# Reading a Designed Interface, Substitution by Substitution

The target is a PadR N-terminal domain-containing transcription regulator from Archaea.

Target sequence: MPDTTRYKYIGHPIRLMSRVPDSEECCPPSCCDMRGMLSFQILWELSKKPMNGQELARRIAERRGSRPTPGTIYPALRDLAVRKLIDGTSDGKQVVYTLTETGKQGLVEARRYFYHAFGDIFEDCKTSHSV

Starting binder sequence: MSEKEKIKKEIQQVFEDLDEMEYGPKPKSLSAKEAIKIVDKITKKAVKADPKKAKLIKKAAKRTKKALKKGKFSPNFVLQPFLFVLLFLLNH

In silico complex, binder last:
Amino acid sequence: MPDTTRYKYIGHPIRLMSRVPDSEECCPPSCCDMRGMLSFQILWELSKKPMNGQELARRIAERRGSRPTPGTIYPALRDLAVRKLIDGTSDGKQVVYTLTETGKQGLVEARRYFYHAFGDIFEDCKTSHSV
Amino acid sequence: MSEKEKIKKEIQQVFEDLDEMEYGPKPKSLSAKEAIKIVDKITKKAVKADPKKAKLIKKAAKRTKKALKKGKFSPNFVLQPFLFVLLFLLNH
């Protein structure tokens, strides 16, 4: 009904109360909102500051060791903008991207998944390394 | 080039391949079966390159394959955090 897209859309209760079960599977919102790691990496960098696509590509390259190409990062930015997770604003010569409130919420959910899935492995590595 | 450097570059190539599958001009879906093969291949090489981290690498791989088999998230979404965790483990 009207509350499923407004806020608290991200979280466990949404899966229990889905109201579109009869149609063909269209992936529930959580998996469709975060279609790949590149989307997560973009949201993560934009949580730090607004930036254009070239700076995003550079920062992602620094983090993962390889630079996404224009043929992949700009379609990913377009997808995030269509989903209203980011906004693009022309700065005269280039587009500067910012997170929306929905984008911030999507990032929180993705970070929670990461921590739930791998948090103990990071802790175990830290403990093993310090011994 | 060391074995660690070789596997790190292979992981970076997989990141690029996954980006192309998802957002490239000819999008292609990745099946869970294909993703599991990637996990197995990368895991074998990473364990060989850093035997001291083998327990943690295998733990990450097992958990990733479980998530892929469950099918709740796209294989591309599940596979990329696994690759990131491996880069972390190989750098520490």

Every structure and every binding effect described here is a computed estimate, and only experiment could confirm it.

## K59R

K59 sits on the binder's helix 3, where it forms salt bridges with the target's D120 and D124 and rests against I121. The substitution swaps one positively charged side chain for another.

Once K59R is in the sequence, predicted affinity will be about unchanged, so the starting design remains the reference. R59 still lies against I121 and keeps the salt bridge with D124, but not the one with D120. The likely reason for the small effect is that the positive charge facing this acidic patch is preserved.

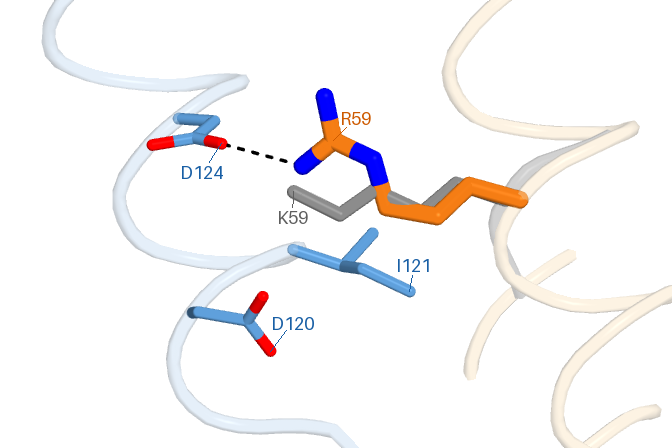
K59R on the binder, with the old side chain in gray, the new one in orange and the target's D120, I121 and D124 in blue. Here and below, any dashes link polar atoms that lie close in one sampled model; only those that persist from model to model count as bonds in the text.

## Y23E + L56F

Y23, on helix 1, nestles among the target's L38, T72, P75 and A76 and hydrogen-bonds to S39. L56, on helix 3, touches D124 and C125. This variant puts an acid at the first position and a larger aromatic ring at the second.

Y23E + L56F against the target: predicted unfavorable. The reference stays as it was. Neither new side chain can be placed reliably in the model, so there are no new contacts to read. A charged E23 probably suits the largely nonpolar surroundings of L38, P75 and A76 poorly, though the part played by L56F can't be separated out.

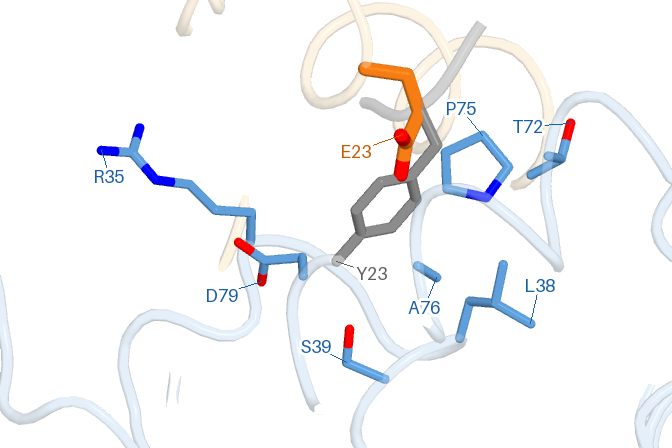
Y23E on the binder, near the target's L38, S39, T72, P75 and A76.

## Q12F + L56M

Q12, on helix 1, lies against the target's G65, while L56 again touches D124 and C125. Here Q12 becomes a large aromatic residue and L56 a flexible, still nonpolar one.

Assuming the binder acquires Q12F + L56M, the complex with the target is predicted to be less stable, and the reference doesn't change. The model again gives no trustworthy position for either new residue. The contacts therefore don't explain the result, and nothing shows which substitution matters more.

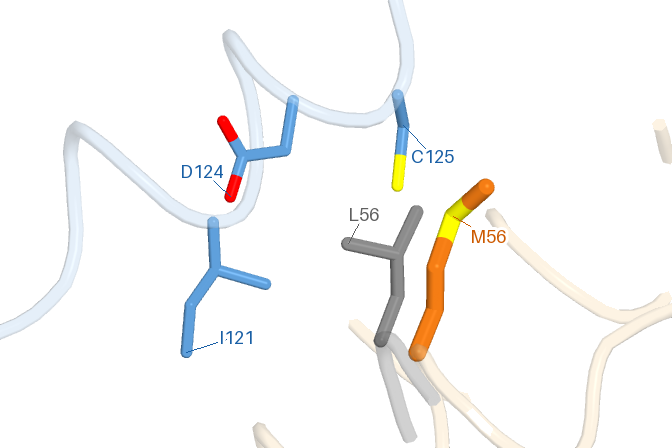
L56M on the binder, near the target's I121, D124 and C125.

## Y23L + F82Q

Y23 returns, with its contacts to L38, T72, P75 and A76 and its hydrogen bond to S39. F82, on helix 4, only grazes the target's F118. The variant replaces the tyrosine with a nonpolar side chain that has no ring, and the phenylalanine with a polar amide.

On helices 1 and 4, Y23L + F82Q in the binder is predicted to weaken binding to the target, and by a large margin. The reference is kept. No dependable placement exists for L23 or Q82. One plausible reason is that leucine lacks both the aromatic ring and the hydroxyl of Y23, but F82Q may contribute too.

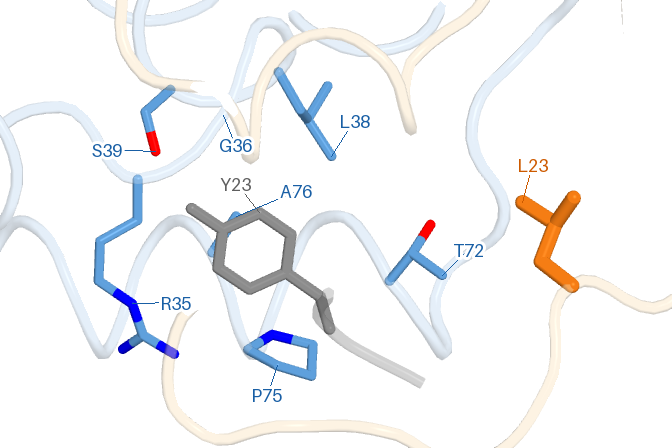
Y23L laid onto the earlier design's pose, near the target's L38, S39, T72, P75 and A76.

## Y23F

This substitution is made alone. It keeps the aromatic ring of Y23 and removes only the hydroxyl, which in the reference hydrogen-bonds to the target's S39.

With Y23F in the sequence, predicted affinity will be about the same, and the reference carries on unaltered. F23 still covers L38, T72, P75 and A76, and now touches R35 as well. The backbone of the neighboring E22 also gains a hydrogen bond to R35. The ring seems to do most of the work here, with the hydroxyl dispensable in this context.

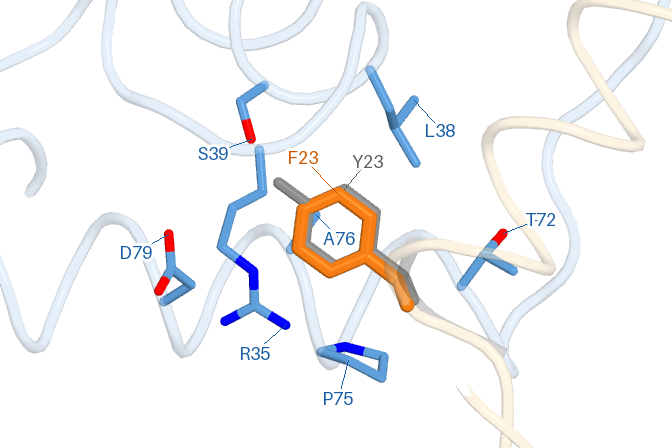
Y23F on the binder, near the target's R35, L38, S39, T72, P75 and A76.

## Q12E + F82L

Both positions have appeared before: Q12 against the target's G65, and F82 at the edge of F118. Q12 now gains a negative charge, and F82 shrinks to a nonpolar residue without a ring.

Q12E + F82L against the target: no clear effect predicted. The reference stands. E12 still lies against G65 and L82 still just reaches F118, although K59 loses its salt bridge with D124. Both positions touch the target lightly, which may be why the pair changes so little.

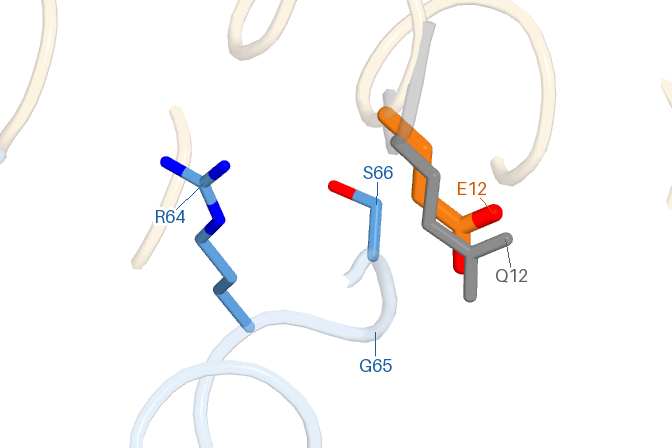
Q12E on the binder, near the target's R64, G65 and S66.

## K33D + K59R

K33, on helix 2, has no lasting contact with the target. K59 bridges D120 and D124 and rests on I121. The variant reverses the charge at the first position and preserves it at the second.

Assuming the binder acquires K33D + K59R, the complex is predicted to be about as stable as before, so neither substitution is carried forward. D33 remains clear of the target, and R59 keeps all three of K59's contacts. With the same partners and the same charge at position 59, a level result is unsurprising.

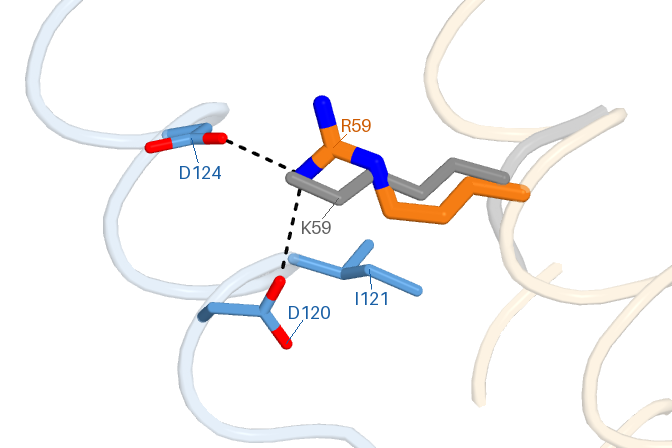
K59R on the binder, in the variant that also carries K33D, near the target's D120, I121 and D124.

## F84Y

F84, on helix 4, lies against the target's R63. Tyrosine keeps the ring and adds a hydroxyl.

On helix 4, F84Y in the binder is predicted to strengthen binding to the target. It becomes part of the new reference. Y84 touches M37, Q41, R63 and R64 and hydrogen-bonds to Q41, while K59 loses its salt bridge with D120. The added polar group probably suits this mixed surface better than a bare ring.

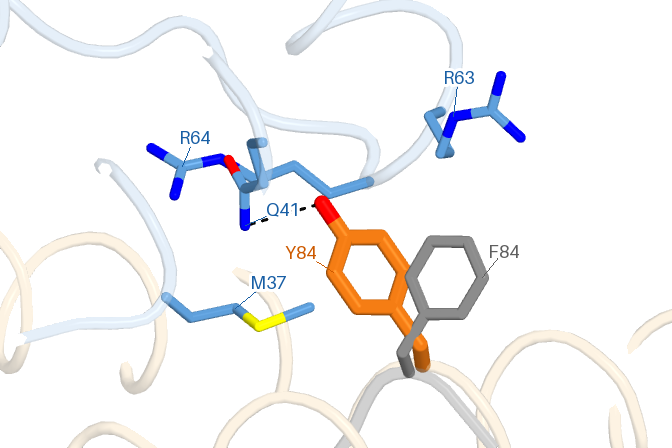
F84Y on the binder, near the target's M37, Q41, R63 and R64.

## E16D + L87Y

E16, on helix 1, touches the target's S66, and L87, on helix 4, touches R64. The first substitution shortens an acid; the second introduces an aromatic ring with a hydroxyl.

Once E16D + L87Y is in the sequence, predicted affinity will be lower, and the F84Y design remains the reference. D16 hydrogen-bonds to S66, and Y87 reaches both R64 and G65. However, Y84 loses its contacts with M37 and Q41, including the hydrogen bond. That loss may outweigh the local gains, though the two substitutions can't be judged separately.

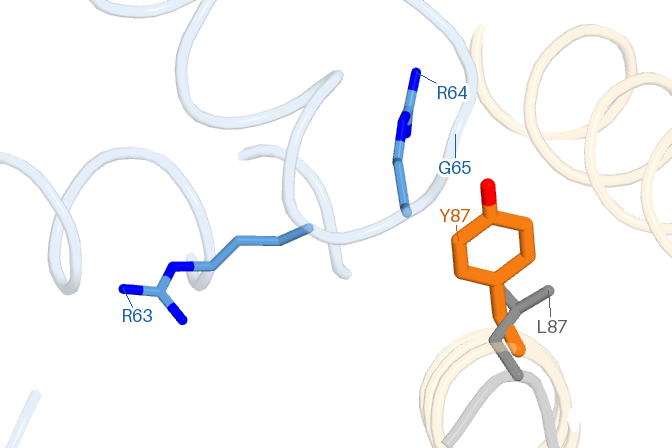
L87Y on the binder, near the target's R63, R64 and G65.

## F15Y

F15, on helix 1, lies against the target's R64 in the reference. This single substitution adds a hydroxyl to its ring, the same chemical change as F84Y.

F15Y against the target: strongly unfavorable, by prediction. The reference is retained. The model doesn't settle on a believable position for Y15, so the contacts can't explain the size of the drop. The added polarity may simply be poorly tolerated at this position.

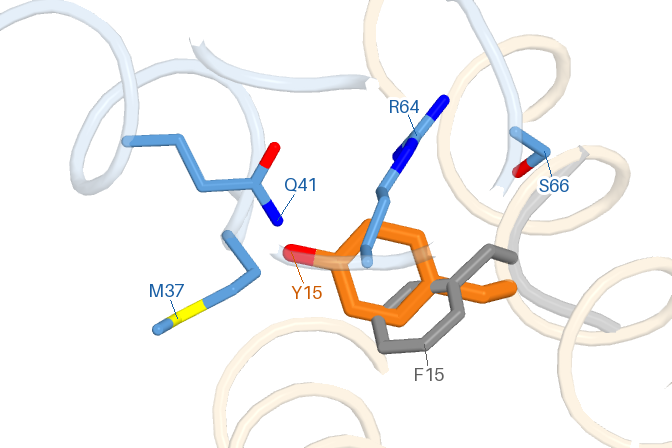
F15Y laid onto the earlier design's pose, near the target's M37, Q41, R64 and S66.

## E22A + P81S

E22, on helix 1, touches the target's R35. P81, on helix 4, touches M37, Y113, F114 and F118. Alanine removes a charge, and serine replaces proline with something small and polar.

Assuming the binder acquires E22A + P81S, the complex with the target is predicted to be more stable. Both substitutions join F84Y in the new reference. The backbone of A22 hydrogen-bonds to R35, while S81 keeps only F114. Y23's side chain gains hydrogen bonds to the backbones of G36 and S39, but loses P75; Q12 and E16 lose G65 and S66. The new polar contacts of Y23 may help, but credit can't be divided between the two substitutions.

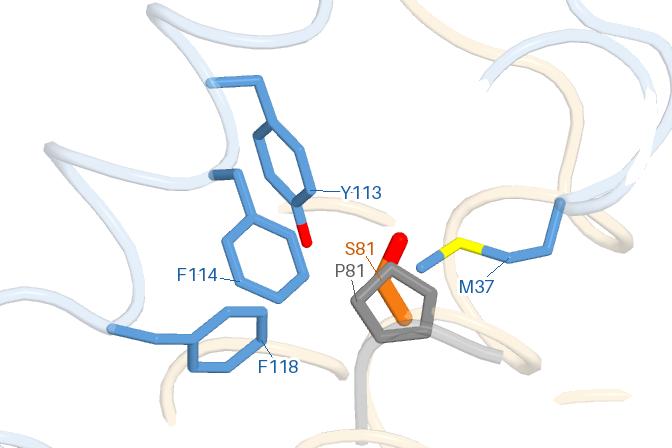
P81S on the binder, near the target's M37, Y113, F114 and F118.

## F77Y + Q80F

F77, on helix 4, sits among the target's M34, G36, M37, F40 and Y113. Q80, on the same helix, touches M37. One substitution adds a hydroxyl, and the other trades an amide for an aromatic ring.

On helix 4, F77Y + Q80F in the binder is predicted to weaken binding to the target greatly. The reference holds. Y77 touches M34, F40, A110 and Y113, and its side chain hydrogen-bonds to the backbone of A110; F80 touches G36 and M37. Meanwhile Y23 loses its side-chain hydrogen bonds to the backbones of M34 and G36. Those losses may matter more than the local gains, but the pair leaves the cause unresolved.

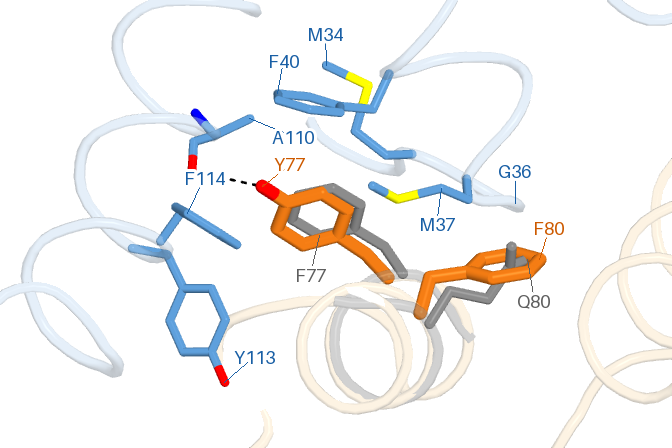
F77Y and Q80F on the binder, near the target's M34, G36, M37, F40, A110 and Y113.

## S81R + Y84W

S81 touches the target's F114, and Y84 now touches M37 and F114. Both side chains become larger: S81 gains a positive charge, and Y84 gives way to the bulkier ring system of tryptophan.

With S81R + Y84W in the sequence, predicted affinity will be lower, and the reference is unchanged. R81 spreads over M37, Y113, F114 and F118, and W84 reaches Y9, M37, F40 and F114. Elsewhere, Y23 loses its hydrogen bond to the backbone of M34, A60 loses F118 and R63 loses its contact with A117. The extra bulk may come at the cost of those contacts.

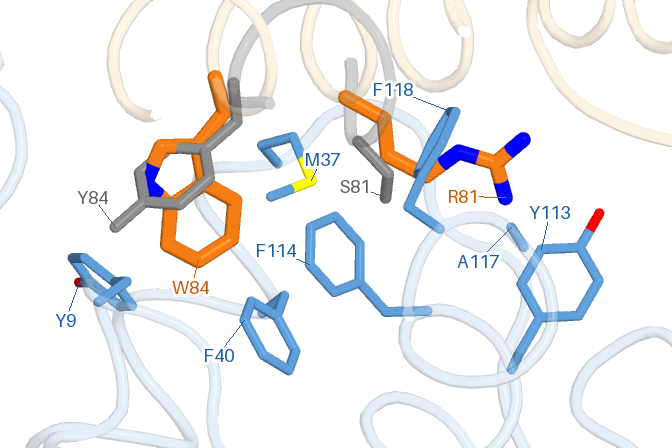
S81R and Y84W on the binder, near the target's Y9, M37, F40, Y113, F114 and F118.

## E20D

E20, on helix 1, lies at the edge of the target's T72. Aspartate carries the same charge on a shorter side chain.

E20D against the target: strongly unfavorable, as modelled. The reference goes forward without it. D20 still only brushes T72. Farther away, R63 loses its contact with A117 and K72 loses a salt bridge with E109. The local contacts don't account for so large an effect.

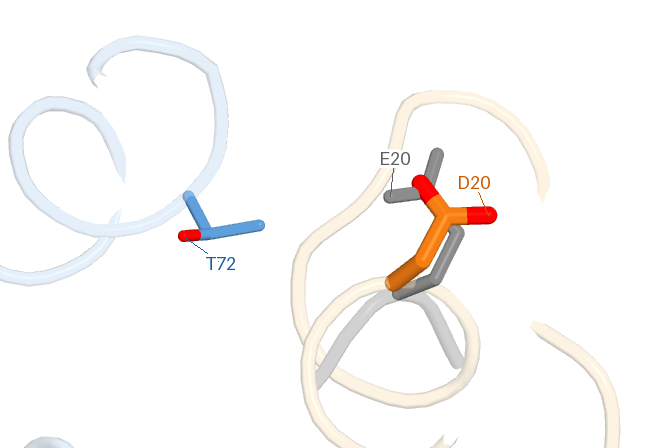
E20D on the binder, near the target's T72.

## F88P

F88, near the end of helix 4, touches the target's F122, C125 and K126. Proline is smaller and has no aromatic ring.

Assuming the binder acquires F88P, the complex with the target is predicted to be less stable, so F88 is kept in the reference. P88 merely skims F122. The likely reason is the loss of nonpolar surface against the target.

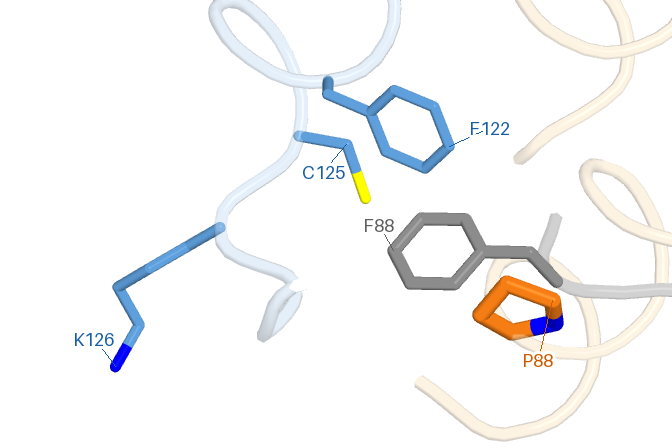
F88P on the binder, near the target's F122, C125 and K126.

## K53H + K59R

K53, in a loop, lies at the fringe of the target's C125. In the current reference, K59 touches I121 but forms no salt bridge. The variant places histidine at 53 and arginine at 59.

In the loop and on helix 3, K53H + K59R in the binder is predicted to strengthen binding to the target. Both substitutions enter the new reference. H53 stays at the fringe of C125, while R59 bridges D120 and D124 and still touches I121. Opposite charges meeting at position 59 offer a plausible reason, though K53H can't be ruled out as a contributor.

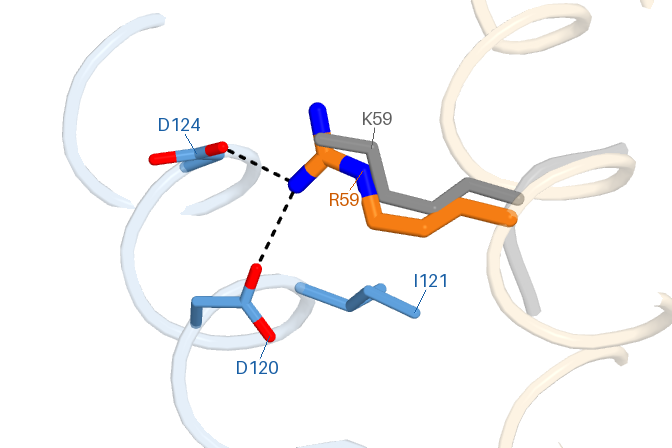
K59R on the binder, in the variant that also carries K53H, near the target's D120, I121 and D124.

## L56M + F73N

L56 touches the target's I121, D124 and C125. F73, in a loop, touches C32, E109, A110 and Y113. Methionine stays nonpolar, while asparagine is smaller and polar.

Once L56M + F73N is in the sequence, predicted affinity will be far lower, and the reference survives intact. M56 keeps all of L56's contacts, but N73 holds no lasting contact, and K72 loses its salt bridge with E109. Losing the aromatic surface of F73 is the likelier cause, though the pairing prevents a firm verdict.

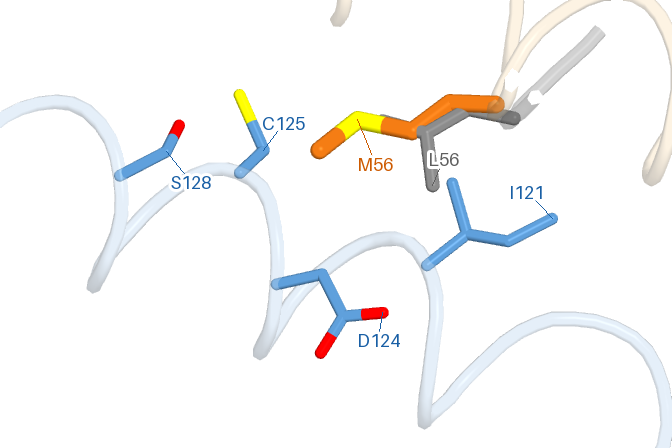
L56M on the binder, in the variant that also carries F73N, near the target's I121, D124 and C125.

## The best design

The overall best is the K53H + K59R variant, which also carries F84Y, E22A and P81S. It is predicted to bind far better than the starting design.

Best binder sequence: MSEKEKIKKEIQQVFEDLDEMAYGPKPKSLSAKEAIKIVDKITKKAVKADPKHAKLIKRAAKRTKKALKKGKFSPNFVLQSFLYVLLFLLNH

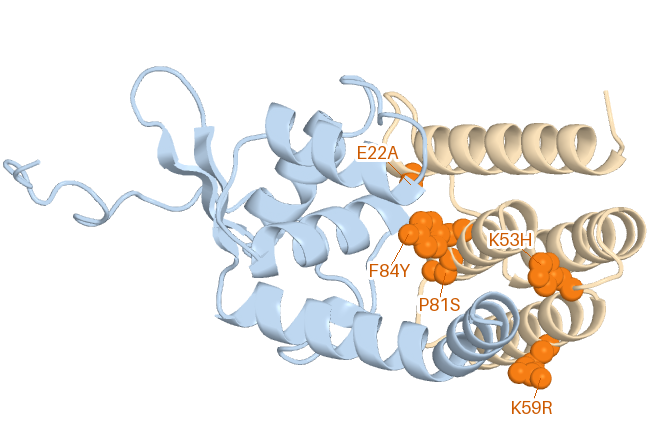
The whole final complex, with the target in pale blue, the binder in pale orange and the side chains that differ from the start as orange spheres.

## What this target wants from a binder

The predictions favor an aromatic residue at position 23, against the target's L38, T72 and A76. Phenylalanine matches tyrosine in the starting design, while the variants with glutamate or leucine do worse, each alongside a second substitution. In the final model, tyrosine also hydrogen-bonds to S39 and to the backbones of M34, G36 and S39.

Position 15 favors phenylalanine over tyrosine, whereas position 84 favors tyrosine over phenylalanine. A hydroxyl therefore has to be judged site by site. Tryptophan at 84 is doubtful, having been tried only with S81R.

Along helix 4, the target's M37, Y113, F114, F118, F122 and C125 call for nonpolar side chains, notably F77, V85, F88 and L89. Proline at 88 is best avoided. Serine at 81 belongs to a favorable pair, but its own share is unknown. F73 also appears worth keeping in the loop, and L56 on helix 3, though every test of L56 included another substitution.

The target's acidic residues, E109, D120 and D124, suit positive charge at binder positions 59, 63 and 72. Arginine at 59 is level with lysine in the starting design and appears in a favorable pair later, so its benefit may depend on context. Glutamate at 20 is worth preserving, even though its contacts don't reveal why.

Finally, the predictions caution against counting local contacts alone: larger or more polar side chains sometimes reach more of the target while contacts elsewhere are lost and the predicted binding weakens.